Interviewer: One aspartate stands out on the target's loops, engaging both a lysine and a tyrosine of the starting nanobody. The target is a DUF4280 domain-containing protein from Bacillales.

Target: MMLALLQVLAMGLFSPEYSYVVRGATLKCSQGTDPGILNLPWCHGVYSLDKPVMNVADHVPGVNIGCFGFCKAAGGDVCVPQTFSKWTDGKHDVLIDNEHALLSRSQLVCNRSGIITIEKDGQD

Starting nanobody: QVQLVETGGGSVQAGDSLTLSCAASERILSNSVIGWYRQVPGKEREPVAALEIFYDTTNYADSVEGRFTISRDNAKNTMYLRMSSLKPEDTAVYYCAASQFTPGYTLTKYWGQGTQVTVSS

The two are predicted to dock like this:
């Protein structure tokens, strides 16, 4: 009884709470007025159902990370993403082009105080 | 160094259309965001439209959405703001600006000199 309950709880705790992220994912910035699109002009060579899989290094402003409209933290000025650090919380044991695979749980910090999250992983 | 020059301003009547141009002295980098801004005397300069170069993504302030269109012509190194259904409230000096990253992720913003738009009722 106790062991079976712990196994059920452990299985629930280890159930996937995240997914791999592909080109075309929808992003949200906590300071932005509009959603953004996650892009990958140069694919890494790994695909999920013909969609290129992203990694945590795919954070380059104006290339991977687009504009979120206007920025509340910048007094309503045009969003210019300042995403100079990698995504957090990638798949630690999966490397794509020598970087951890990007996961739907991953977050990206903008130096304008925005937190960028993945709203849709793009796989649908 | 990028230099921006706005043209196309003038006086028009309410309901008219007007297209502003912003010529760049050299190619705008693909990781840039182009903005059109306006300033009424005594108020802060405010953004009205943005164009993200790499993906041609456009965003508009609520006050102009549906009436203004930002676009560009890469061959001419020129950006445009087409303004339709103009209102007296659109009277302002209009500026274009380009925001781009240089080596070391330093953000640099270049401004034009501005062009006056006056909308009479």
């Amino acid at each position: 009884m106790m062991l079976a309950l712990l196994q059920v709880l452990a299985m629930g705790l280890f159930s996937p709470e995240y997914s791999y992220v592909v080109r075309g994912a929808t992003l949200k910035c906590s300071q932005g007025t509009d959603p953004g699109i996650l892009n990958l002009p140069w694919c890494h060579g790994v695909y999920s159902l013909d969609k290129p899989v992203m990694n945590v290094a795919d954070h380059v402003p104006g290339v991977n990370i687009g504009c979120f409209g206007f920025c509340k933290a910048a007094g309503g000025d045009v969003c210019v993403p300042q995403t100079f650090s990698k995504w957090t919380d990638g798949k630690h044991d999966v490397l794509i082009d020598n970087e951890h695979a990007l996961l739907s749980r991953s977050q990206l910090v903008c130096n304008r105080s925005g937190i960028i999250t993945i709203e849709k992983d793009g796989q649908d | 160094q990028v230099q921006l020059v706005e043209t196309g301003g003038g006086s028009v009547q309410a309901g008219d259309s007007l297209t502003l141009s912003c010529a760049a002295s050299e190619r705008i980098l693909s990781n840039s965001v182009i903005g059109w801004y306006r300033q009424v005397p005594g108020k802060e300069r405010e953004p009205v439209a943005a164009l993200e170069i790499f993906y041609d993504t456009t965003n508009y302030a609520d006050s102009v959405e549906g009436r203004f269109t930002i676009s560009r012509d890469n061959a001419k190194n020129t950006m445009y703001l087409r303004m339709s259904s103009l209102k007296p409230e659109d009277t302002a000096v209009y500026y274009c600006a380009a925001s781009q990253f240089t080596p070391g992720y330093t953000l640099t913003k270049y401004w034009g000199q501005g062009t006056q738009v006056t909308v009479s009722s």

How should I read these designs?

Designer: Structures and binding outcomes are all computed, with nothing measured. Numbering is sequential along each chain, without an antibody scheme. That aspartate is target Asp77, held by binder Tyr37 and Lys109.

Interviewer: The first trial is E52N/Y55F in CDR2. Glu52 rests on target Cys67, while Tyr55 touches Asn39 and Val63, hydrogen-bonding to the latter's backbone. Is binding preserved, improved or reduced?

Designer: Sharply reduced, in the prediction. No reliable pose emerges. Losing the acid or the hydroxyl could be responsible.

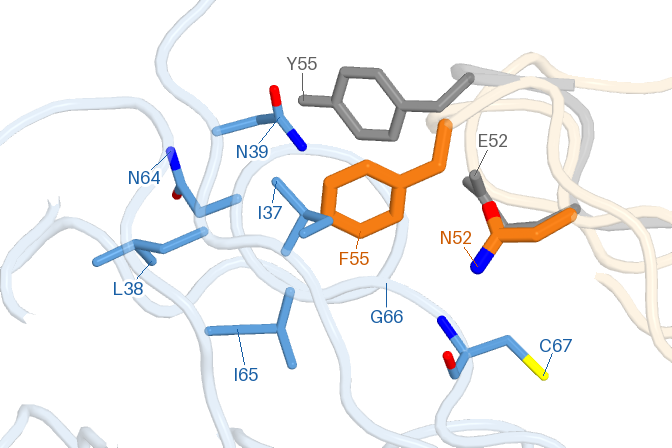
Y55F/E52N laid onto the earlier pose near target Asn39 and Cys67, with old side chains gray, new ones orange and target residues blue. Dashes in these pictures mark polar contacts in a single prediction; the text counts only contacts that most of the models share.

Interviewer: In N59G/Y105H, CDR2's Asn59 starts against target Gly69 and Phe70, and CDR3's Tyr105 against Phe84. Does the binder become less sticky?

Designer: Yes, far less, as modelled, with no dependable pose. Glycine removes a side chain and may loosen the backbone, but either mutation could matter.

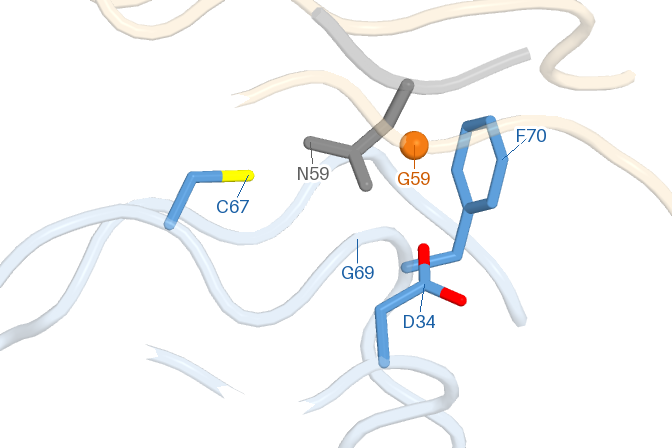
N59G near target Asp34, Gly69 and Phe70.

Interviewer: Suppose Y55H alone replaces the tyrosine on target Asn39 and Val63. What happens?

Designer: Predicted binding improves, making this the incumbent. Histidine keeps the Val63 backbone bond, adds one to Asn39 and reaches Ile37. A compact polar ring seems to suit this partly polar patch.

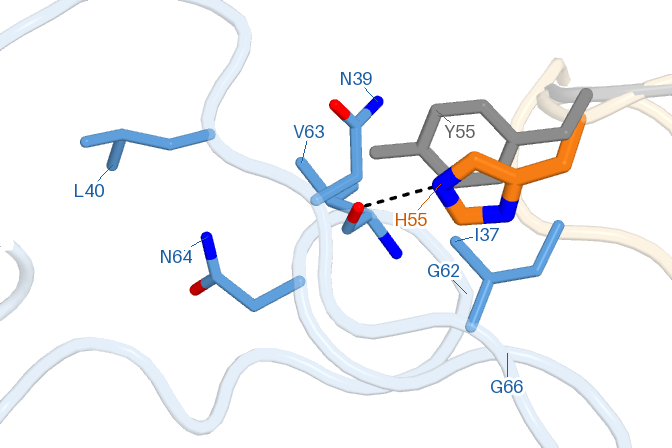
Y55H among target Ile37, Asn39 and Val63.

Interviewer: Take V33A/Y105G. CDR1's Val33 covers target Val78 and Val80, and Tyr105 now grazes Phe84. Should it keep, gain or lose binding?

Designer: It is expected to lose heavily. The pose is uncertain, though trimming both side chains plausibly sacrifices hydrophobic packing.

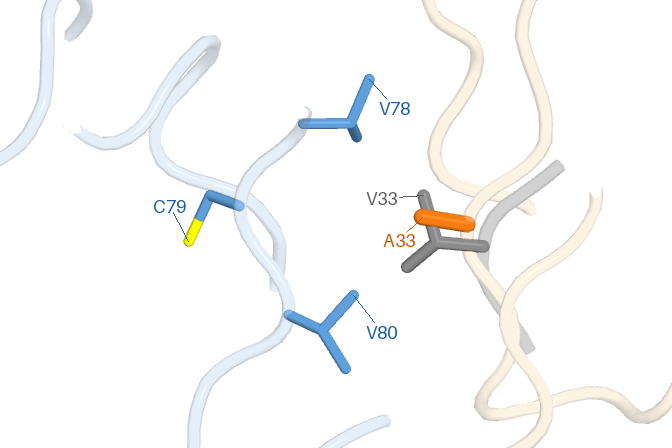
V33A beside target Val78 and Val80.

Interviewer: F54W/Y105P changes CDR2's Phe54, on target Pro41, and that same tyrosine. Is it affinity-enhancing or affinity-reducing?

Designer: Strongly reducing, by prediction. Tryptophan leaves Pro41 for Asn39 and the Gly62 to Gly66 loop, and binder His55 loses Val63. Its bulk may displace its neighbor, although proline, skimming Gln82 and Phe84, could also hurt.

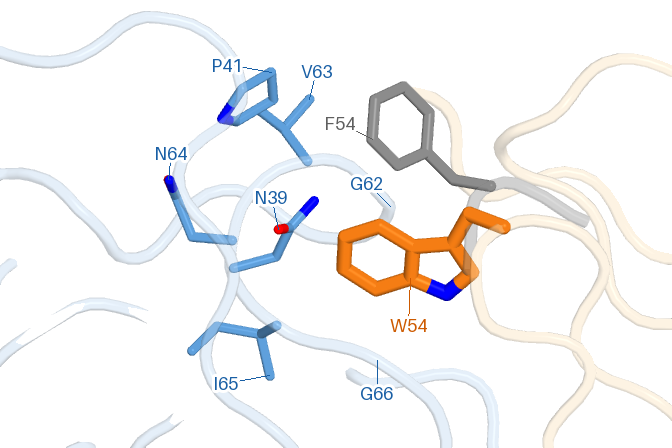
F54W near target Pro41 and the Gly62 to Gly66 loop.

Interviewer: With F54Y/S99H, Phe54 starts on target Pro41 and CDR3's Ser99 hardly reaches Val80. Is binding preserved, improved or reduced?

Designer: Improved, as computed, and both mutations carry forward. Tyr54 stays on Pro41 while His99 settles against Val80. The larger side chain may fill a gap, but its contribution isn't isolated.

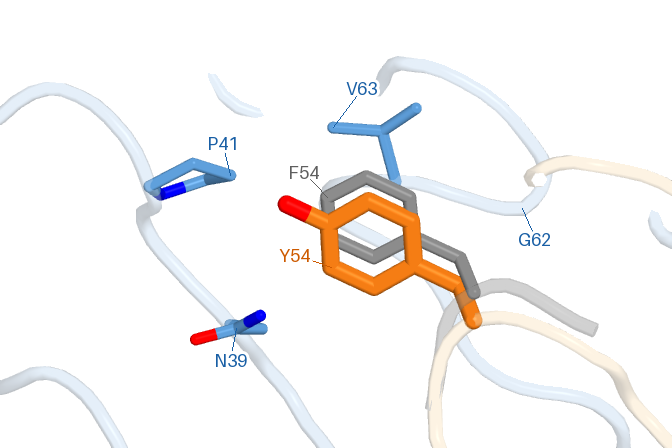
F54Y beside target Pro41 and Val63.

Interviewer: Y54W/F101W enlarges the ring on target Pro41 and CDR3's Phe101, which touches Pro61, Val80 and Phe84. Less sticky?

Designer: Yes, much less, the model predicts. Trp54 again abandons Pro41, and Trp101 trades Phe84 for Pro81. Either ring may be oversized.

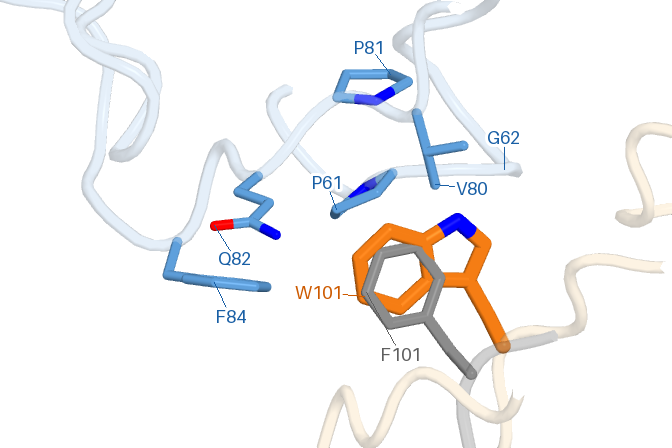
F101W among target Pro61, Val80, Pro81 and Phe84.

Interviewer: Suppose we introduce Y54I/H55I, where Tyr54 meets target Pro41 and His55 meets Ile37, Asn39 and Val63.

Designer: Little change is predicted, so the incumbent stays. Ile54 only brushes the target, while Ile55 contacts Asn39, Gly62 and Val63. Nonpolar packing and a new bond from binder Glu52 to the Cys67 backbone may offset the lost Asn39 bond.

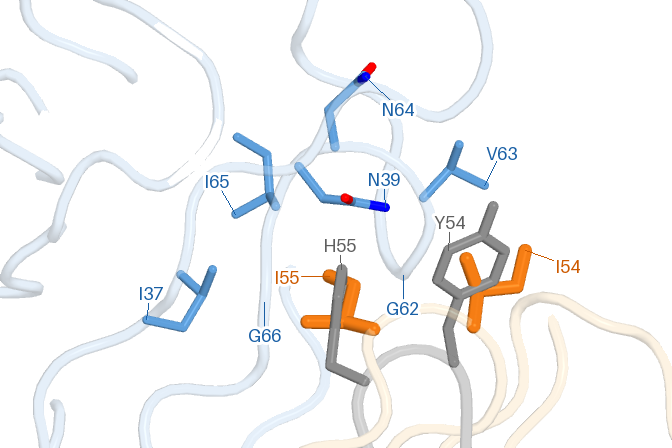
H55I/Y54I near target Asn39, Gly62 and Val63.

Interviewer: Consider N59K/H99L. Asn59 now bonds to target Asp34 and touches Gly69 and Phe70, while His99 lies on Val80. Keep, gain or lose?

Designer: It is expected to keep about the same binding, and isn't adopted. Lys59 contacts Asp34 and Gly69 and bonds to the Pro35 backbone. Leu99 covers Val78 and Val80, apparently a comparable exchange.

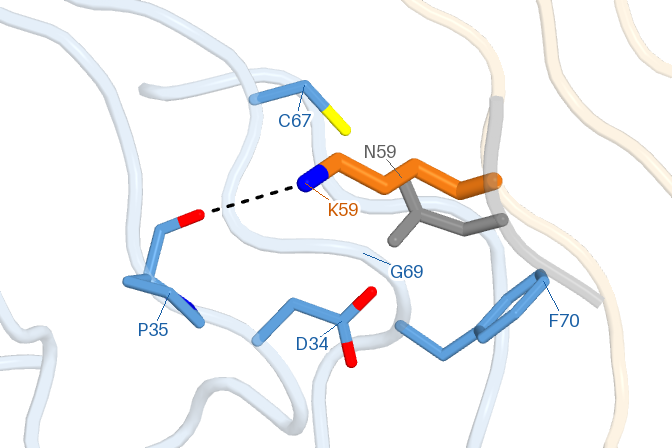
N59K near target Asp34, Pro35 and Gly69.

Interviewer: Is Y54Q, replacing the ring on target Pro41, enhancing or reducing?

Designer: Greatly reducing, as modelled. Glutamine merely skims Gly62. Aromatic faces stack well on proline, and a flexible amide probably can't substitute.

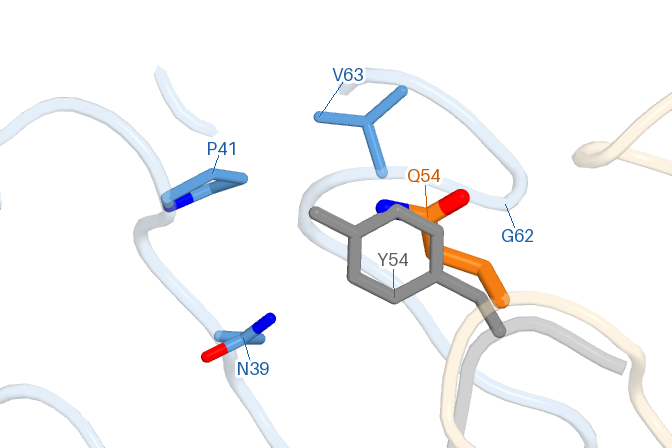
Y54Q near target Pro41 and Gly62.

Interviewer: Y54F/Y105A alters the tyrosines on target Pro41 and Phe84. Is binding preserved, improved or reduced?

Designer: Preserved, in the prediction, leaving the incumbent in place. Phe54 touches Pro41 and Val63, and Ala105 still reaches Phe84. Neither the hydroxyl at 54 nor the ring at 105 looks essential.

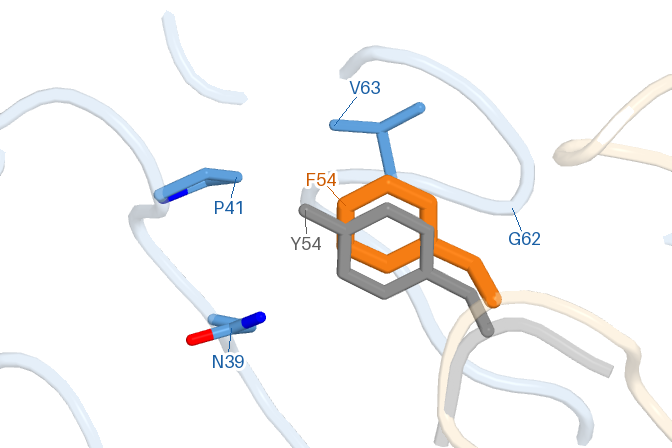
Y54F beside target Pro41 and Val63.

Interviewer: In E52D/F101Y, Glu52 begins on target Cys67, and Phe101 on Pro61, Val80 and Phe84. Does stickiness fall?

Designer: No, it is predicted to rise, and this becomes the incumbent. Asp52 bonds to the Cys67 backbone. Tyr101 gives up Phe84 but keeps Pro61 and Val80 and bonds to the Pro81 backbone. Either bond may help, even though binder His55 loses its bond to Asn39.

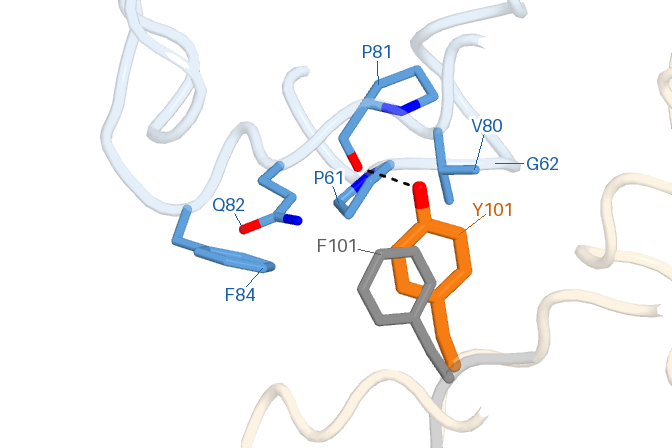
F101Y among target Pro61, Val80 and Pro81.

Interviewer: Suppose Y54R/Y101K replaces the ring on target Pro41 and the one on Pro61, Val80 and Pro81.

Designer: Modelled binding weakens severely. Arg54 touches Val63 and bonds to the Gly62 backbone, but Lys101 finds no stable partner. Charged chains probably suit these nonpolar surfaces poorly.

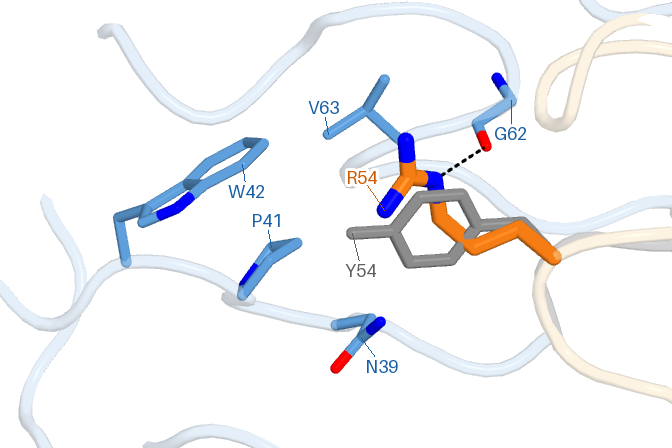
Y54R near target Pro41, Gly62 and Val63.

Interviewer: D52G/Y101A removes the side chains bonding to the backbone of target Cys67 and Pro81. Keep, gain or lose?

Designer: A large loss is expected, with no trustworthy pose. Both anchors go together, so their shares are unknown.

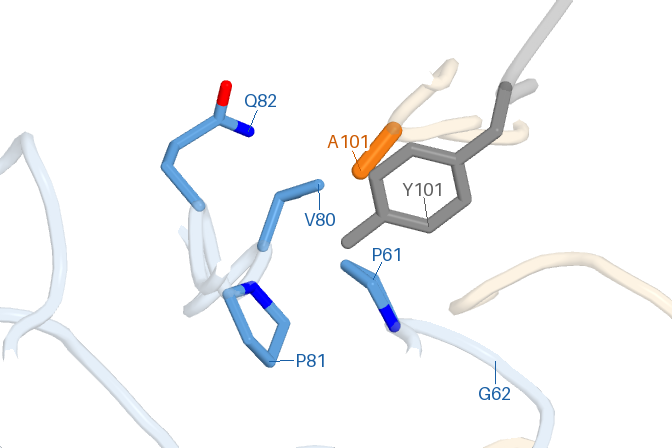
Y101A near target Pro61, Val80 and Pro81.

Interviewer: D52E/T57D changes Asp52, bonded to target Cys67, and CDR2's Thr57, on Ile37. Enhancing or reducing?

Designer: Strongly reducing, as computed. Glu52 touches Cys67 without the bond, and Asp57 leaves Ile37, just grazing Cys67. Earlier incumbents tolerate glutamate, so I suspect the new charge beside a hydrophobic residue, though that isn't tested alone.

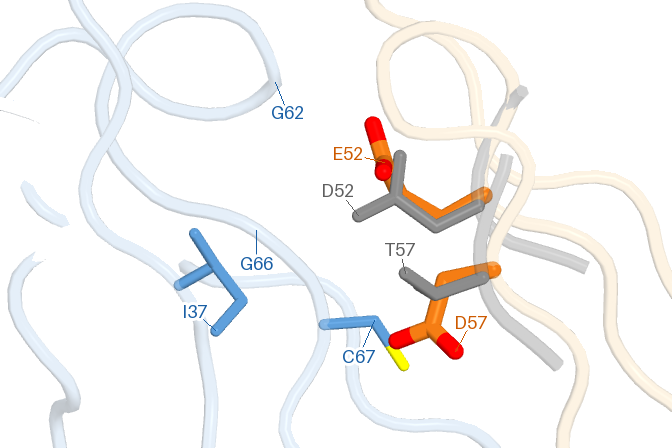
D52E/T57D near target Ile37 and Cys67.

Interviewer: For H55S/Y105W, His55 holds target Asn39 and Val63, and Tyr105 touches Phe84. Is binding preserved, improved or reduced?

Designer: Much reduced, by prediction. Trp105 adds Val60 and Pro61, but Ser55 scarcely reaches Asn39 and loses Val63. Serine may be too short.

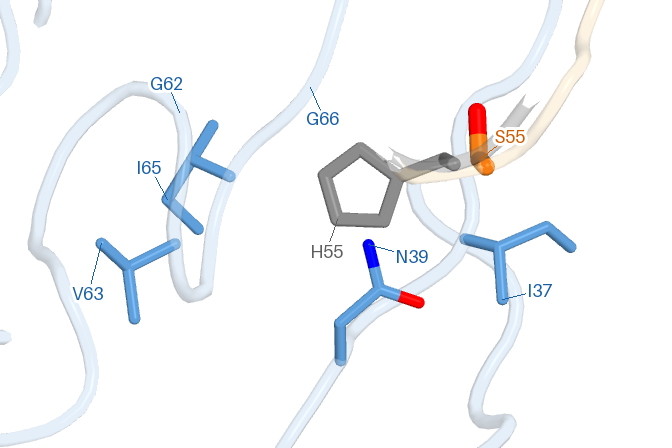
H55S near target Asn39 and Val63.

Interviewer: Does Y54D, swapping the ring on target Pro41 for an acid, make the binder less sticky?

Designer: Yes, far less, as predicted. Aspartate only brushes Asn39 and Gly62, and binder His55 loses Val63. Losing the ring seems to unsettle its neighbor too.

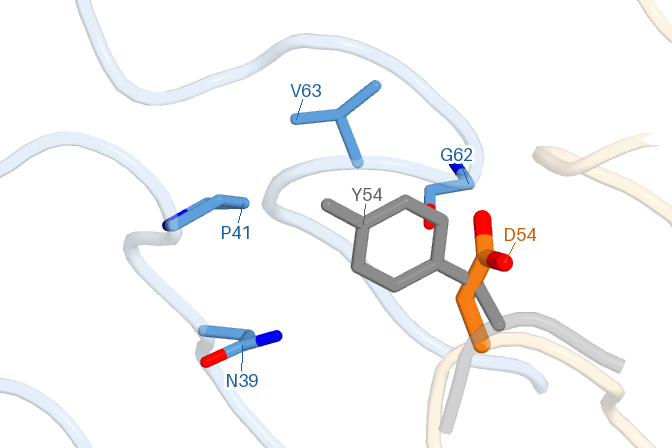
Y54D near target Asn39, Pro41 and Gly62.

Interviewer: Suppose we try G35L/T57V. CDR1's Gly35 lies just within reach of target Val78, and Thr57 rests on Ile37.

Designer: Predicted binding drops steeply, and no credible pose remains. Leucine may crowd a tight space or the threonine hydroxyl may matter, but the contacts can't say.

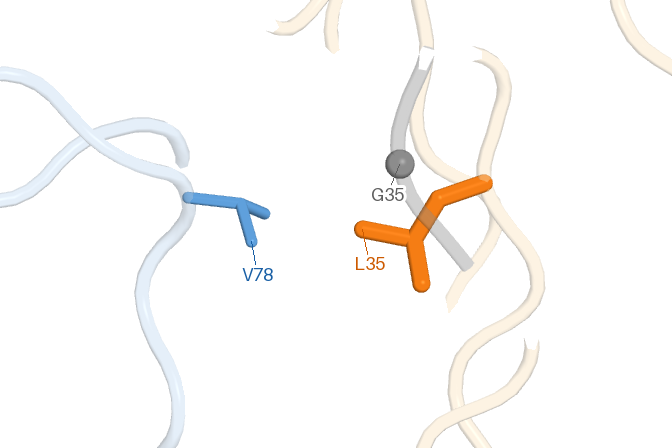
G35L beside target Val78.

Interviewer: Which design comes out best?

Designer: The one carrying E52D/F54Y/Y55H/S99H/F101Y. Its predicted binding far exceeds the starting design's, and its modelled interface is confident.

Final nanobody: QVQLVETGGGSVQAGDSLTLSCAASERILSNSVIGWYRQVPGKEREPVAALDIYHDTTNYADSVEGRFTISRDNAKNTMYLRMSSLKPEDTAVYYCAAHQYTPGYTLTKYWGQGTQVTVSS

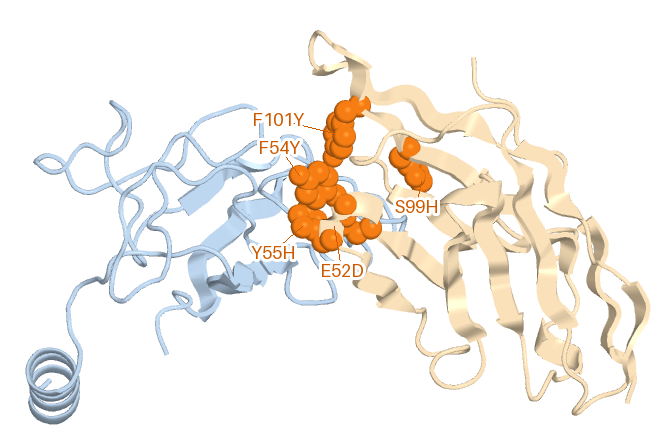
The final complex, with the target pale blue, the binder pale orange and side chains that differ from the start as orange spheres.

Interviewer: What does this target want from a binder?

Designer: The predictions favor tyrosine or phenylalanine at binder position 54 against target Pro41, and histidine at 55 bonding to the Val63 backbone, although paired isoleucines are tolerated there. They favor Asp52 together with Tyr101, bonding to the backbone of target Cys67 and Pro81, and histidine or leucine at 99 over Val78 and Val80. Binder Tyr37 and Lys109 hold target Asp77 in both the starting and final designs, but are never varied.

The clearest things to avoid are glutamine and aspartate at 54. Paired mutations also caution against tryptophan or arginine there, serine at 55, an acid at 57, bulk at 35 and losing the ring at 101. Overall, the model prefers medium-sized rings on the target's prolines and valines, with polar groups placed to reach its exposed backbone.